The target is the plasmid stabilization system protein ParE from Bacteroidia, a member of a family of bacterial toxins.

Target sequence: MQNIYKLIWANEALLSLKEIIEYLEANWTQTEIKKFARLLDKHLNLLLKNPFLYPKDPALHNLRKAVISKQVSIFYRITSTEIHIISLFDNRQNPQKMRK

The starting design is a 66-residue helical minibinder: SEKLRKIVKEFLEFLDDAIEYLRRVEKGEEEEAEEEFERKVEKYLAKRFAKNLDDAIKYFLKLILQ

Here is the predicted structure of the unmutated complex.
Amino acid sequence: MQNIYKLIWANEALLSLKEIIEYLEANWTQTEIKKFARLLDKHLNLLLKNPFLYPKDPALHNLRKAVISKQVSIFYRITSTEIHIISLFDNRQNPQKMRK
Amino acid sequence: SEKLRKIVKEFLEFLDDAIEYLRRVEKGEEEEAEEEFERKVEKYLAKRFAKNLDDAIKYFLKLILQ
Repeated sequence: MQNIYKLIWANEALLSLKEIIEYLEANWTQTEIKKFARLLDKHLNLLLKNPFLYPKDPALHNLRKAVISKQVSIFYRITSTEIHIISLFDNRQNPQKMRK
Repeated sequence: SEKLRKIVKEFLEFLDDAIEYLRRVEKGEEEEAEEEFERKVEKYLAKRFAKNLDDAIKYFLKLILQ
């Protein structure tokens, strides 16, 4: 089986990953860290096998959004044989949704 | 657990190195920064010729999931 794609991590994505892991470490939740790692690993592998699995979001300048948990999403784009991980987003660090 | 905390701590230190590397690349210091970062990747992965940020992230995930 031929895998022609590779992951390219943007600086913002590394900063986001660091912040998420720091948040999880600060709460000392081994279960949450393992859950995050499992879901991230699963979705990175899915992207390598099928980069077009997740749809574009026109509201995000046609970035693709992979929802990996209720709280975390991966924003990425595809160029040639590269999957560019642009950022990670954690809803727990975002303020308000349209709840009120 | 203590083992997971050490794995996480070491990865966070590696991420700081990777973030600094990318900032130096943005400032035009690519060649020097790349050599320094390659040694950090090799140290983290315990391999002489591993040079890939993606490999380091995958290694961390495998360690956590073991």

The site spans two helical stretches of the target and a strand that carries Leu7 and Trp9. Hydrophobic residues such as Leu14, Leu17, Ile21, Ile33 and Ala37 lie among charged ones, including Lys18, Glu22, Glu25 and Asp41. The binder meets this surface with its first and fourth helices.

All structures and outcomes here are predictions from a computed model, and none has been checked by experiment. Each variant is made from the running best, initially the starting design, and compared with it.

## Variant 1: L61A

With L61A, computed binding goes down. Binder Leu61 rests against target Ala37, Leu40 and Asp41. Alanine no longer reaches Leu40, and binder Leu65 also loses touch with Ala37 and Asp41. A methyl group is probably too small to fill this space, so the replacement is dropped.

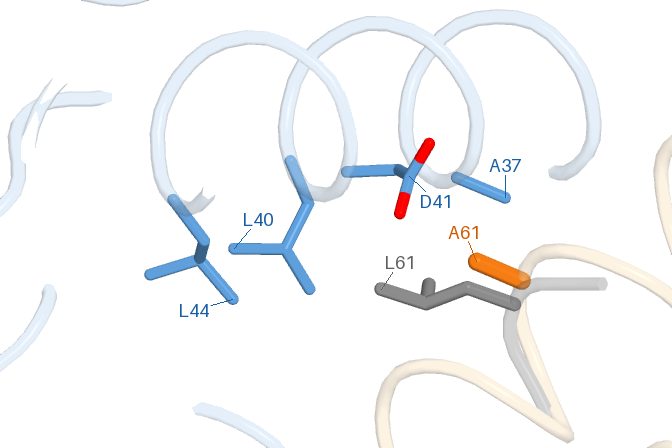
L61A beside target Ala37, Leu40, Asp41 and Leu44, with the old side chain in gray, the new one in orange and target residues in blue. The close-ups each come from a single predicted structure, whose polar contacts are dashed; some don't hold up in repeat predictions, and the text doesn't count them.

## Variant 2: L12F+I19L+I64A

L12F+I19L+I64A ranks far lower, and the model cannot place it reliably on the target. In the running best, Leu12 contacts target Lys18, Ile21 and Glu22, Ile19 contacts target Leu14 and Leu15, and Ile64 contacts target Ile33, Lys34 and Ala37. Shrinking Ile64 could leave a gap, but any of the replacements may contribute.

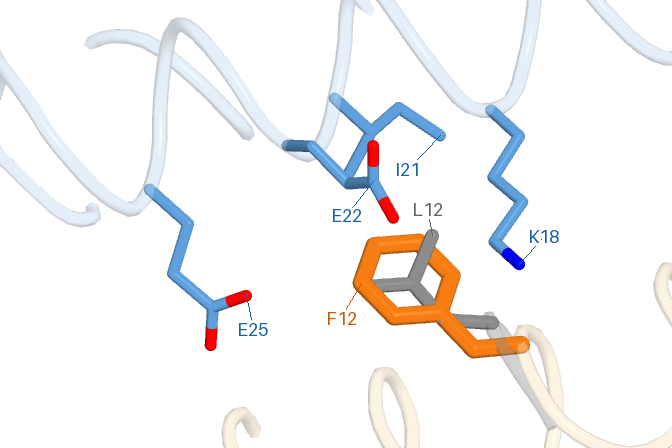
L12F near target Lys18, Ile21, Glu22 and Glu25.

## Variant 3: L12I

L12I is predicted to be tolerated, with no clear change in rank. Isoleucine keeps leucine's contacts with target Lys18, Ile21 and Glu22 and adds Glu25, which binder Arg5 and Lys9 now also reach. Exchanging one hydrocarbon for another probably offers little to such charged surroundings. The running best stays.

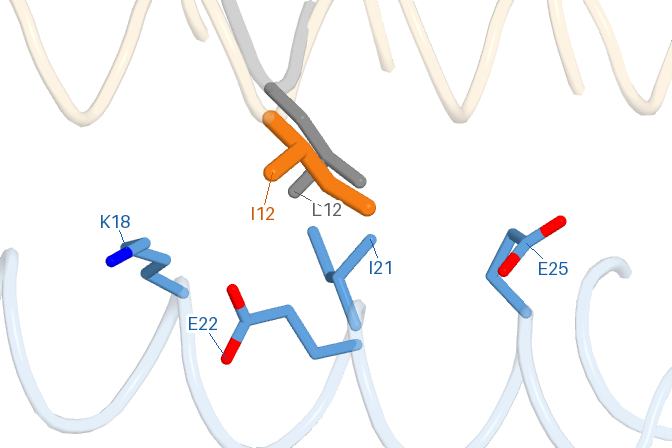
L12I with target Lys18, Ile21, Glu22 and Glu25.

## Variant 4: F11W+F60A+I64L

F11W+F60A+I64L is a poorer predicted binder. Binder Phe11 and Phe60 both cover target Ile21, and neither replacement does: Trp11 holds only target Leu17, while Ala60 makes no lasting contact. Leu64 keeps target Ala37 but gives up Ile33 and Lys34. Binder Asp54 gains a hydrogen bond to the backbone of target Trp9, but the loss of hydrophobic contact seems to outweigh it.

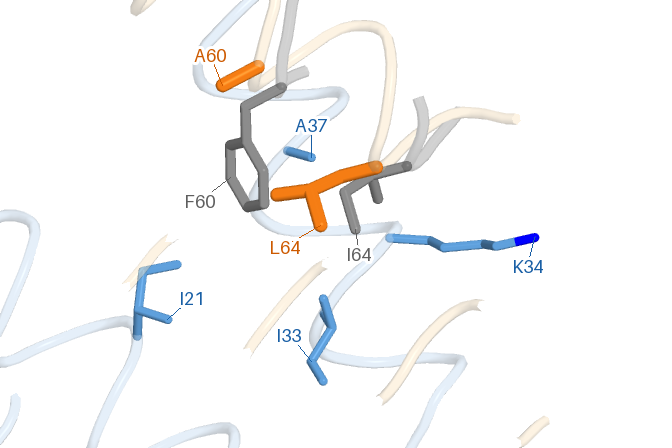
I64L and F60A near target Ile21, Ile33, Lys34 and Ala37.

## Variant 5: L15R+A18L+L61R

L15R+A18L+L61R is computed to be strongly unfavorable, and no dependable complex emerges. Arginines replace binder Leu15, which lies against target Leu17 and Lys18, and binder Leu61, which reaches target Leu40. Charges are probably costly to bury in these places. Enlarging binder Ala18, which only grazes target Leu14, may also matter.

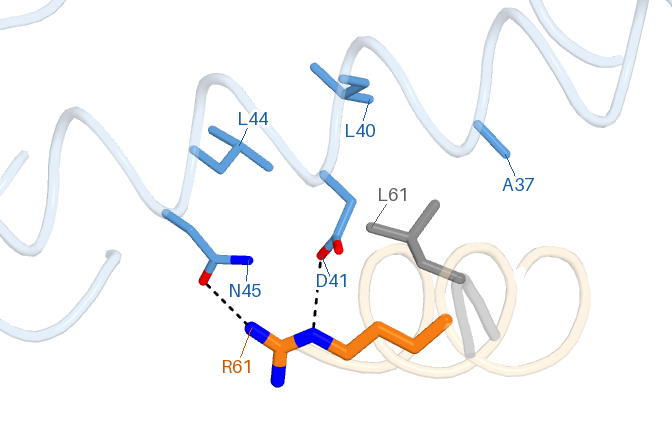
L61R among target Ala37, Leu40, Asp41, Leu44 and Asn45.

## Variant 6: F11L+L15V+A18I

The combination F11L+L15V+A18I ranks lower. Binder Leu11 keeps target Ile21 but loses Leu17. Binder Val15 leaves target Leu17 and Lys18 for Leu14, which the new Ile18 also touches. Binder Leu53 and Phe60 lose their contacts with target Leu14 and Ile21, respectively. All the new side chains are hydrophobic, so size and shape are the likely problem.

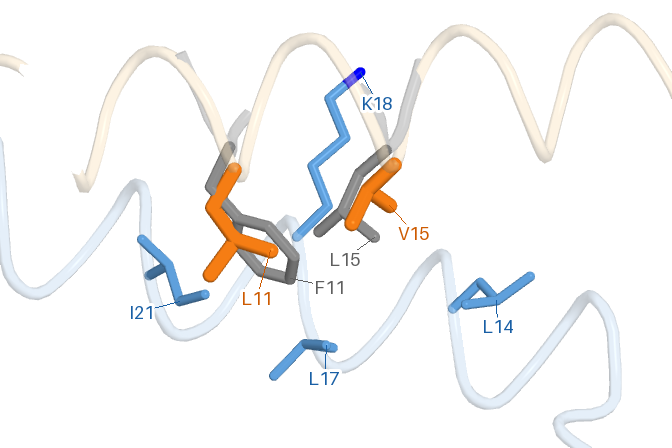
L15V and F11L beside target Leu14, Leu17, Lys18 and Ile21.

## Variant 7: K58L

K58L leaves computed binding essentially unchanged. Binder Lys58 only brushes target Leu48, whereas leucine settles against target Leu7 and Leu44. Binder Lys62 also forms a salt bridge with target Asp41. These contacts do not explain the lack of improvement, and the replacement is not kept.

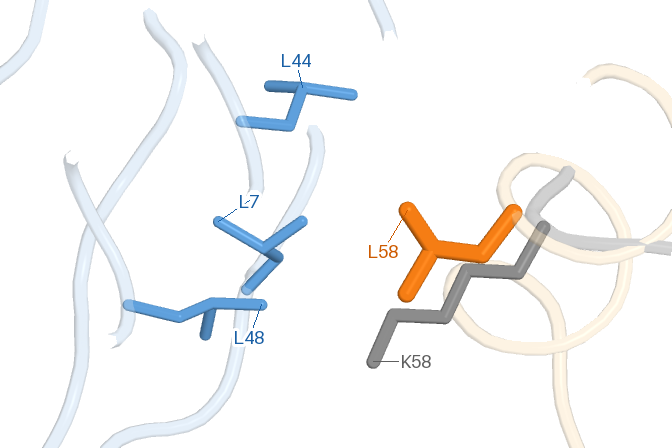
K58L near target Leu7, Leu44 and Leu48.

## Variant 8: R5L

R5L ranks level with the running best. Binder Arg5 lies against target Trp28, while leucine touches target Glu25 instead. The contact between arginine and the aromatic ring appears dispensable, and the running best stays.

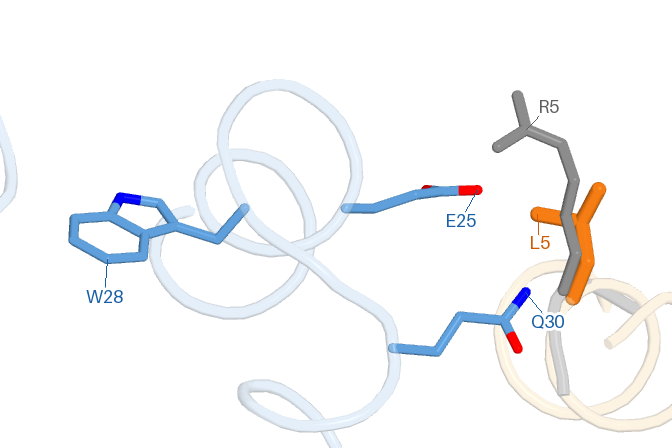
R5L with target Glu25, Trp28 and Gln30.

## Variant 9: L12Y+I64W+L65K

L12Y+I64W+L65K is predicted to be tolerated, though no better. Binder Tyr12 keeps leucine's contacts and adds a hydrogen bond to target Glu22. Trp64 retains target Ile33 and Ala37 and exchanges Lys34 for Ile21 and Phe36, while binder Phe60 loses Ile21. Lys65 keeps leucine's neighbors and forms a salt bridge with target Asp41. There seems to be room for larger side chains here, although gains and losses may cancel. The set is not adopted.

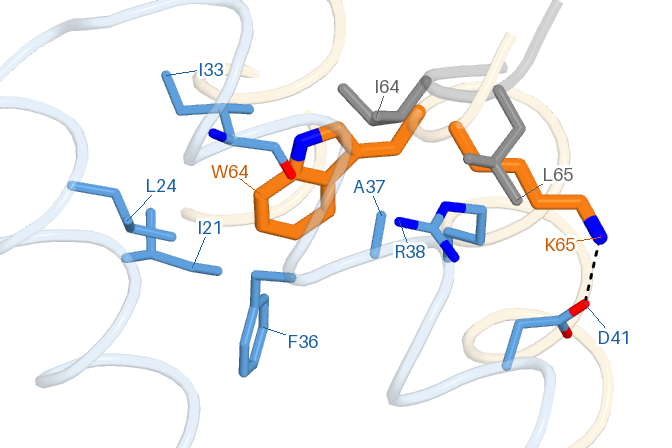
I64W and L65K beside target Ile21, Ile33, Phe36, Ala37, Arg38 and Asp41.

## Variant 10: V8H

With V8H, computed binding goes down sharply, and the binder's placement becomes uncertain. Binder Val8 fits against target Glu25 and Ile33. Histidine's larger, polar ring probably cannot be accommodated in the same space.

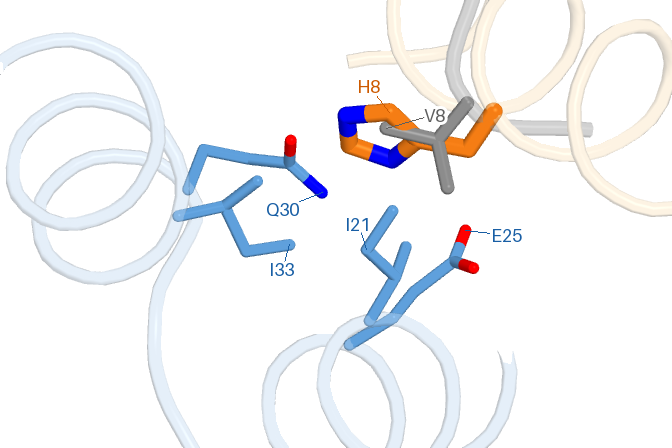
V8H near target Ile21, Glu25, Gln30 and Ile33.

## Variant 11: L15D

L15D is predicted to be severely damaging and yields no trustworthy complex. Binder Leu15 contacts target Leu17 and Lys18. Aspartate might seem a good partner for that lysine, but binder Asp16 already pairs with it. The replacement probably sacrifices hydrophobic contact and forces a carboxylate away from water.

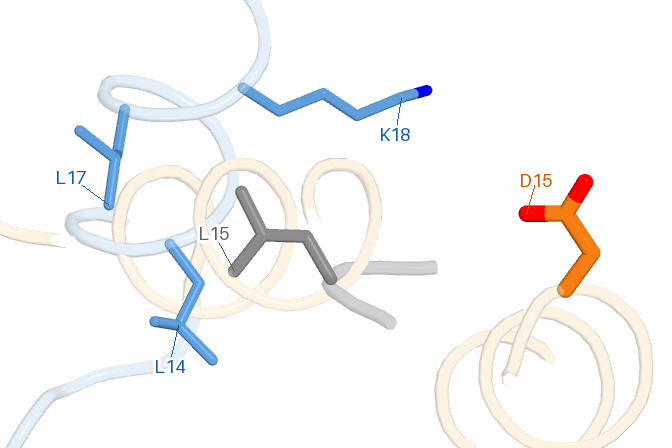
L15D laid onto the earlier design's pose, with target Leu14, Leu17 and Lys18.

## Variant 12: I64K

I64K makes a poorer predicted binder. Binder Ile64 nestles against target Ile33, Lys34 and Ala37, whereas lysine finds no stable partner. Binder Leu65 also loses target Ala37 and Arg38, and binder Arg5 loses target Trp28. Nearby Lys34 and Arg38 may repel the new charge, and a salt bridge from binder Lys62 to target Asp41 does not compensate.

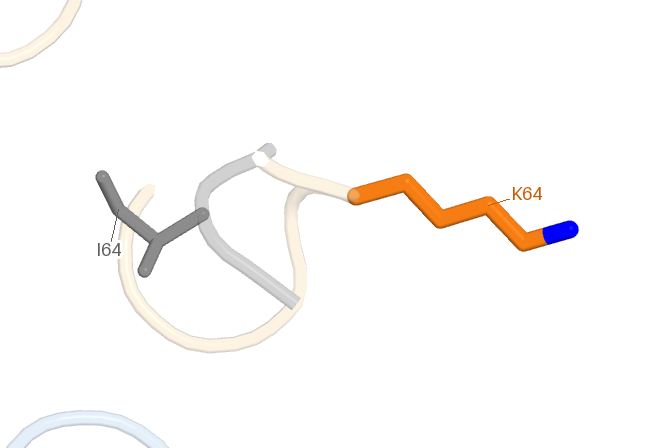
I64K, with the old binder laid onto the new pose and no target residue near enough to draw.

## Variant 13: F11H+R23L+E26N

F11H+R23L+E26N ranks far lower, with no reliable placement on the target. Binder Arg23 and Glu26 only skim the area around target Asn11, while Phe11 covers target Leu17 and Ile21. A polar histidine on that hydrophobic patch is the most plausible cause, though it is not tested alone.

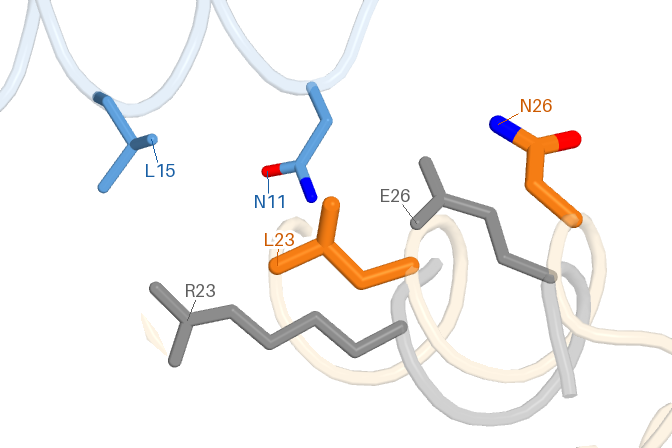
R23L and E26N laid onto the earlier design's pose, near target Asn11 and Leu15.

## Variant 14: S1Y+K58N+L61N

S1Y+K58N+L61N is a much poorer predicted binder, and its position on the target is unresolved. Binder Ser1 hydrogen-bonds to target Gln30 through its backbone, which tyrosine could in principle also do, and Lys58 makes little contact. Suspicion therefore falls on the polar amide replacing Leu61 beside target Ala37 and Leu40, without this variant isolating it.

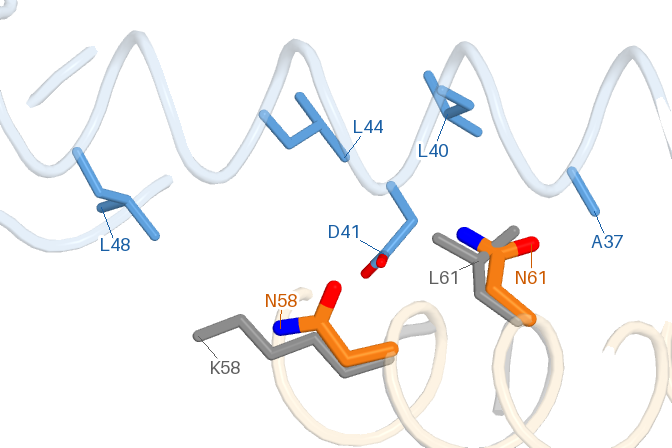
L61N and K58N with target Ala37, Leu40, Asp41, Leu44 and Leu48.

## Variant 15: L4F+L15N+L61H

Computed binding falls steeply for L4F+L15N+L61H, which has no convincing modelled complex. Binder Leu4, next to target Gln30 and Lys34, becomes bulkier, while binder Leu15 and Leu61 become polar. Their shares cannot be separated, but the outcome fits the earlier signs that target Leu17 and Leu40 favor hydrophobic partners.

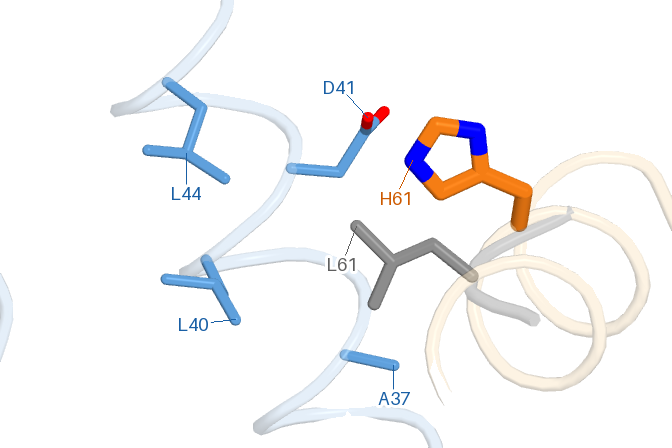
L61H beside target Ala37, Leu40, Asp41 and Leu44.

## Variant 16: R5K

R5K is computed to be neutral and is not kept. Lysine preserves the charge but loses arginine's contact with target Trp28 and only grazes target Glu25. Together with R5L, this suggests that binder position 5 contributes little.

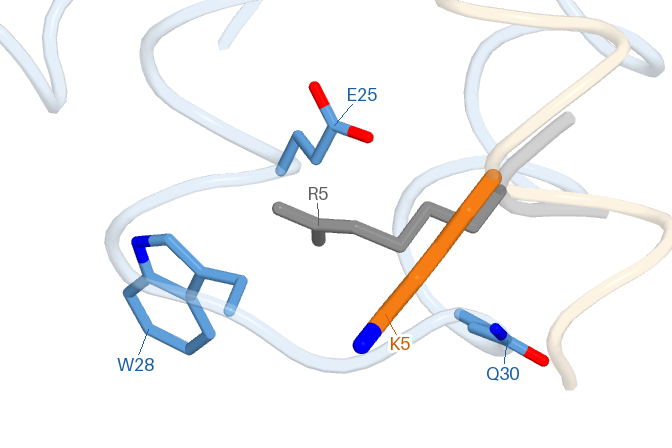
R5K near target Glu25, Trp28 and Gln30.

## Variant 17: L12K

L12K is predicted to be highly advantageous and becomes the running best. Binder Leu12 touches target Lys18, Ile21 and Glu22. Of these, lysine keeps Ile21, and it adds a salt bridge with target Glu25. Its hydrocarbon stem can cover a hydrophobic residue while its charged tip reaches an acid, a pairing that isoleucine and tyrosine cannot offer.

Elsewhere, the backbone of binder Ile19 gains a hydrogen bond to target Asn11, while binder Phe11, Phe60 and Leu65 lose target Leu17, Ile21 and Asp41, respectively. The new charge pair is the likeliest source of the gain.

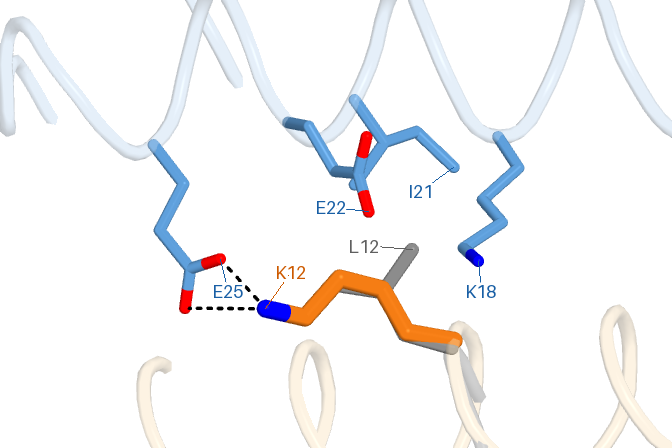
L12K with target Lys18, Ile21, Glu22 and Glu25.

## Variant 18: L22N+K51Y+K58R

Added to L12K, L22N+K51Y+K58R ranks higher and becomes the running best. Binder Leu22 touches target Asn11 and Leu14; asparagine gives up Leu14 but hydrogen-bonds to Asn11. Where binder Lys58 makes only glancing contacts, arginine lies along target Leu44, forms a salt bridge with Asp41, and hydrogen-bonds to Asn45 and the Asp41 backbone. Binder position 51 has no lasting target contact before or after. The new polar interactions plausibly explain the gain, but no replacement can be credited alone.

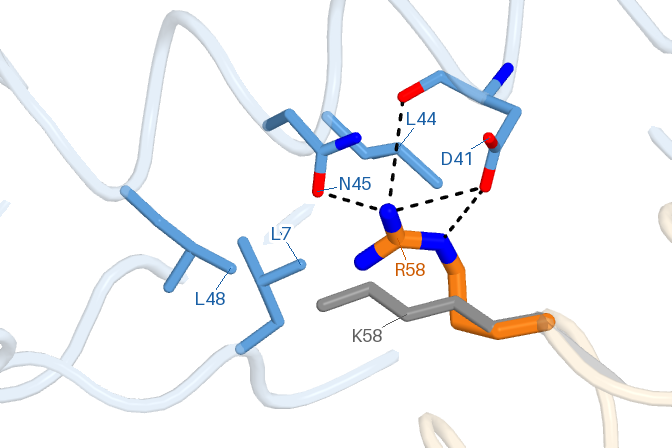
K58R among target Leu7, Asp41, Leu44, Asn45 and Leu48.

## What the predictions favor

The best design overall carries L12K+L22N+K51Y+K58R. It ranks far higher than the starting design, and its interface is modelled with confidence.

Final sequence: SEKLRKIVKEFKEFLDDAIEYNRRVEKGEEEEAEEEFERKVEKYLAKRFAYNLDDAIRYFLKLILQ

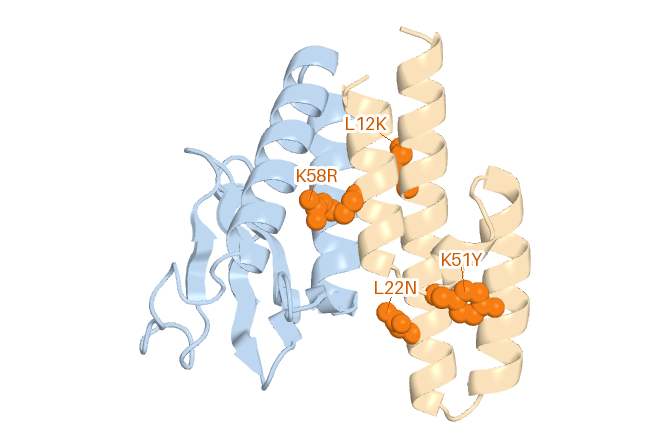
The whole final complex, with the target in pale blue, the binder in pale orange and side chains that differ from the start as orange spheres.

The predictions favor a well-fitted hydrophobic center. On the binder's first helix, this means a compact Val8 near target Glu25 and Ile33, Phe11 over target Leu17 and Ile21, and Leu15 against target Leu17 and Lys18. On the fourth, it means Leu61 reaching target Leu40 and a substantial hydrophobic residue at position 64, beside target Ile33 and Ala37. Isoleucine serves there, and tryptophan is tolerated in combination.

Around that center, the predictions favor side chains matched to the target's polar groups. The clearest case is binder Lys12 paired with target Glu25. Binder Arg58 at target Asp41 and Asn45, and binder Asn22 at target Asn11, are supported as part of a group. Binder position 5 is permissive, and extra hydrophobic contact at position 58 brings no predicted gain.

The changes to avoid are shrinking binder Leu61, placing a bulky polar ring at position 8, and introducing charged or polar groups at positions 15 and 64, and probably at 11 and 61. A new charge is favored where it can reach an opposite charge while leaving the target's hydrophobic surface covered.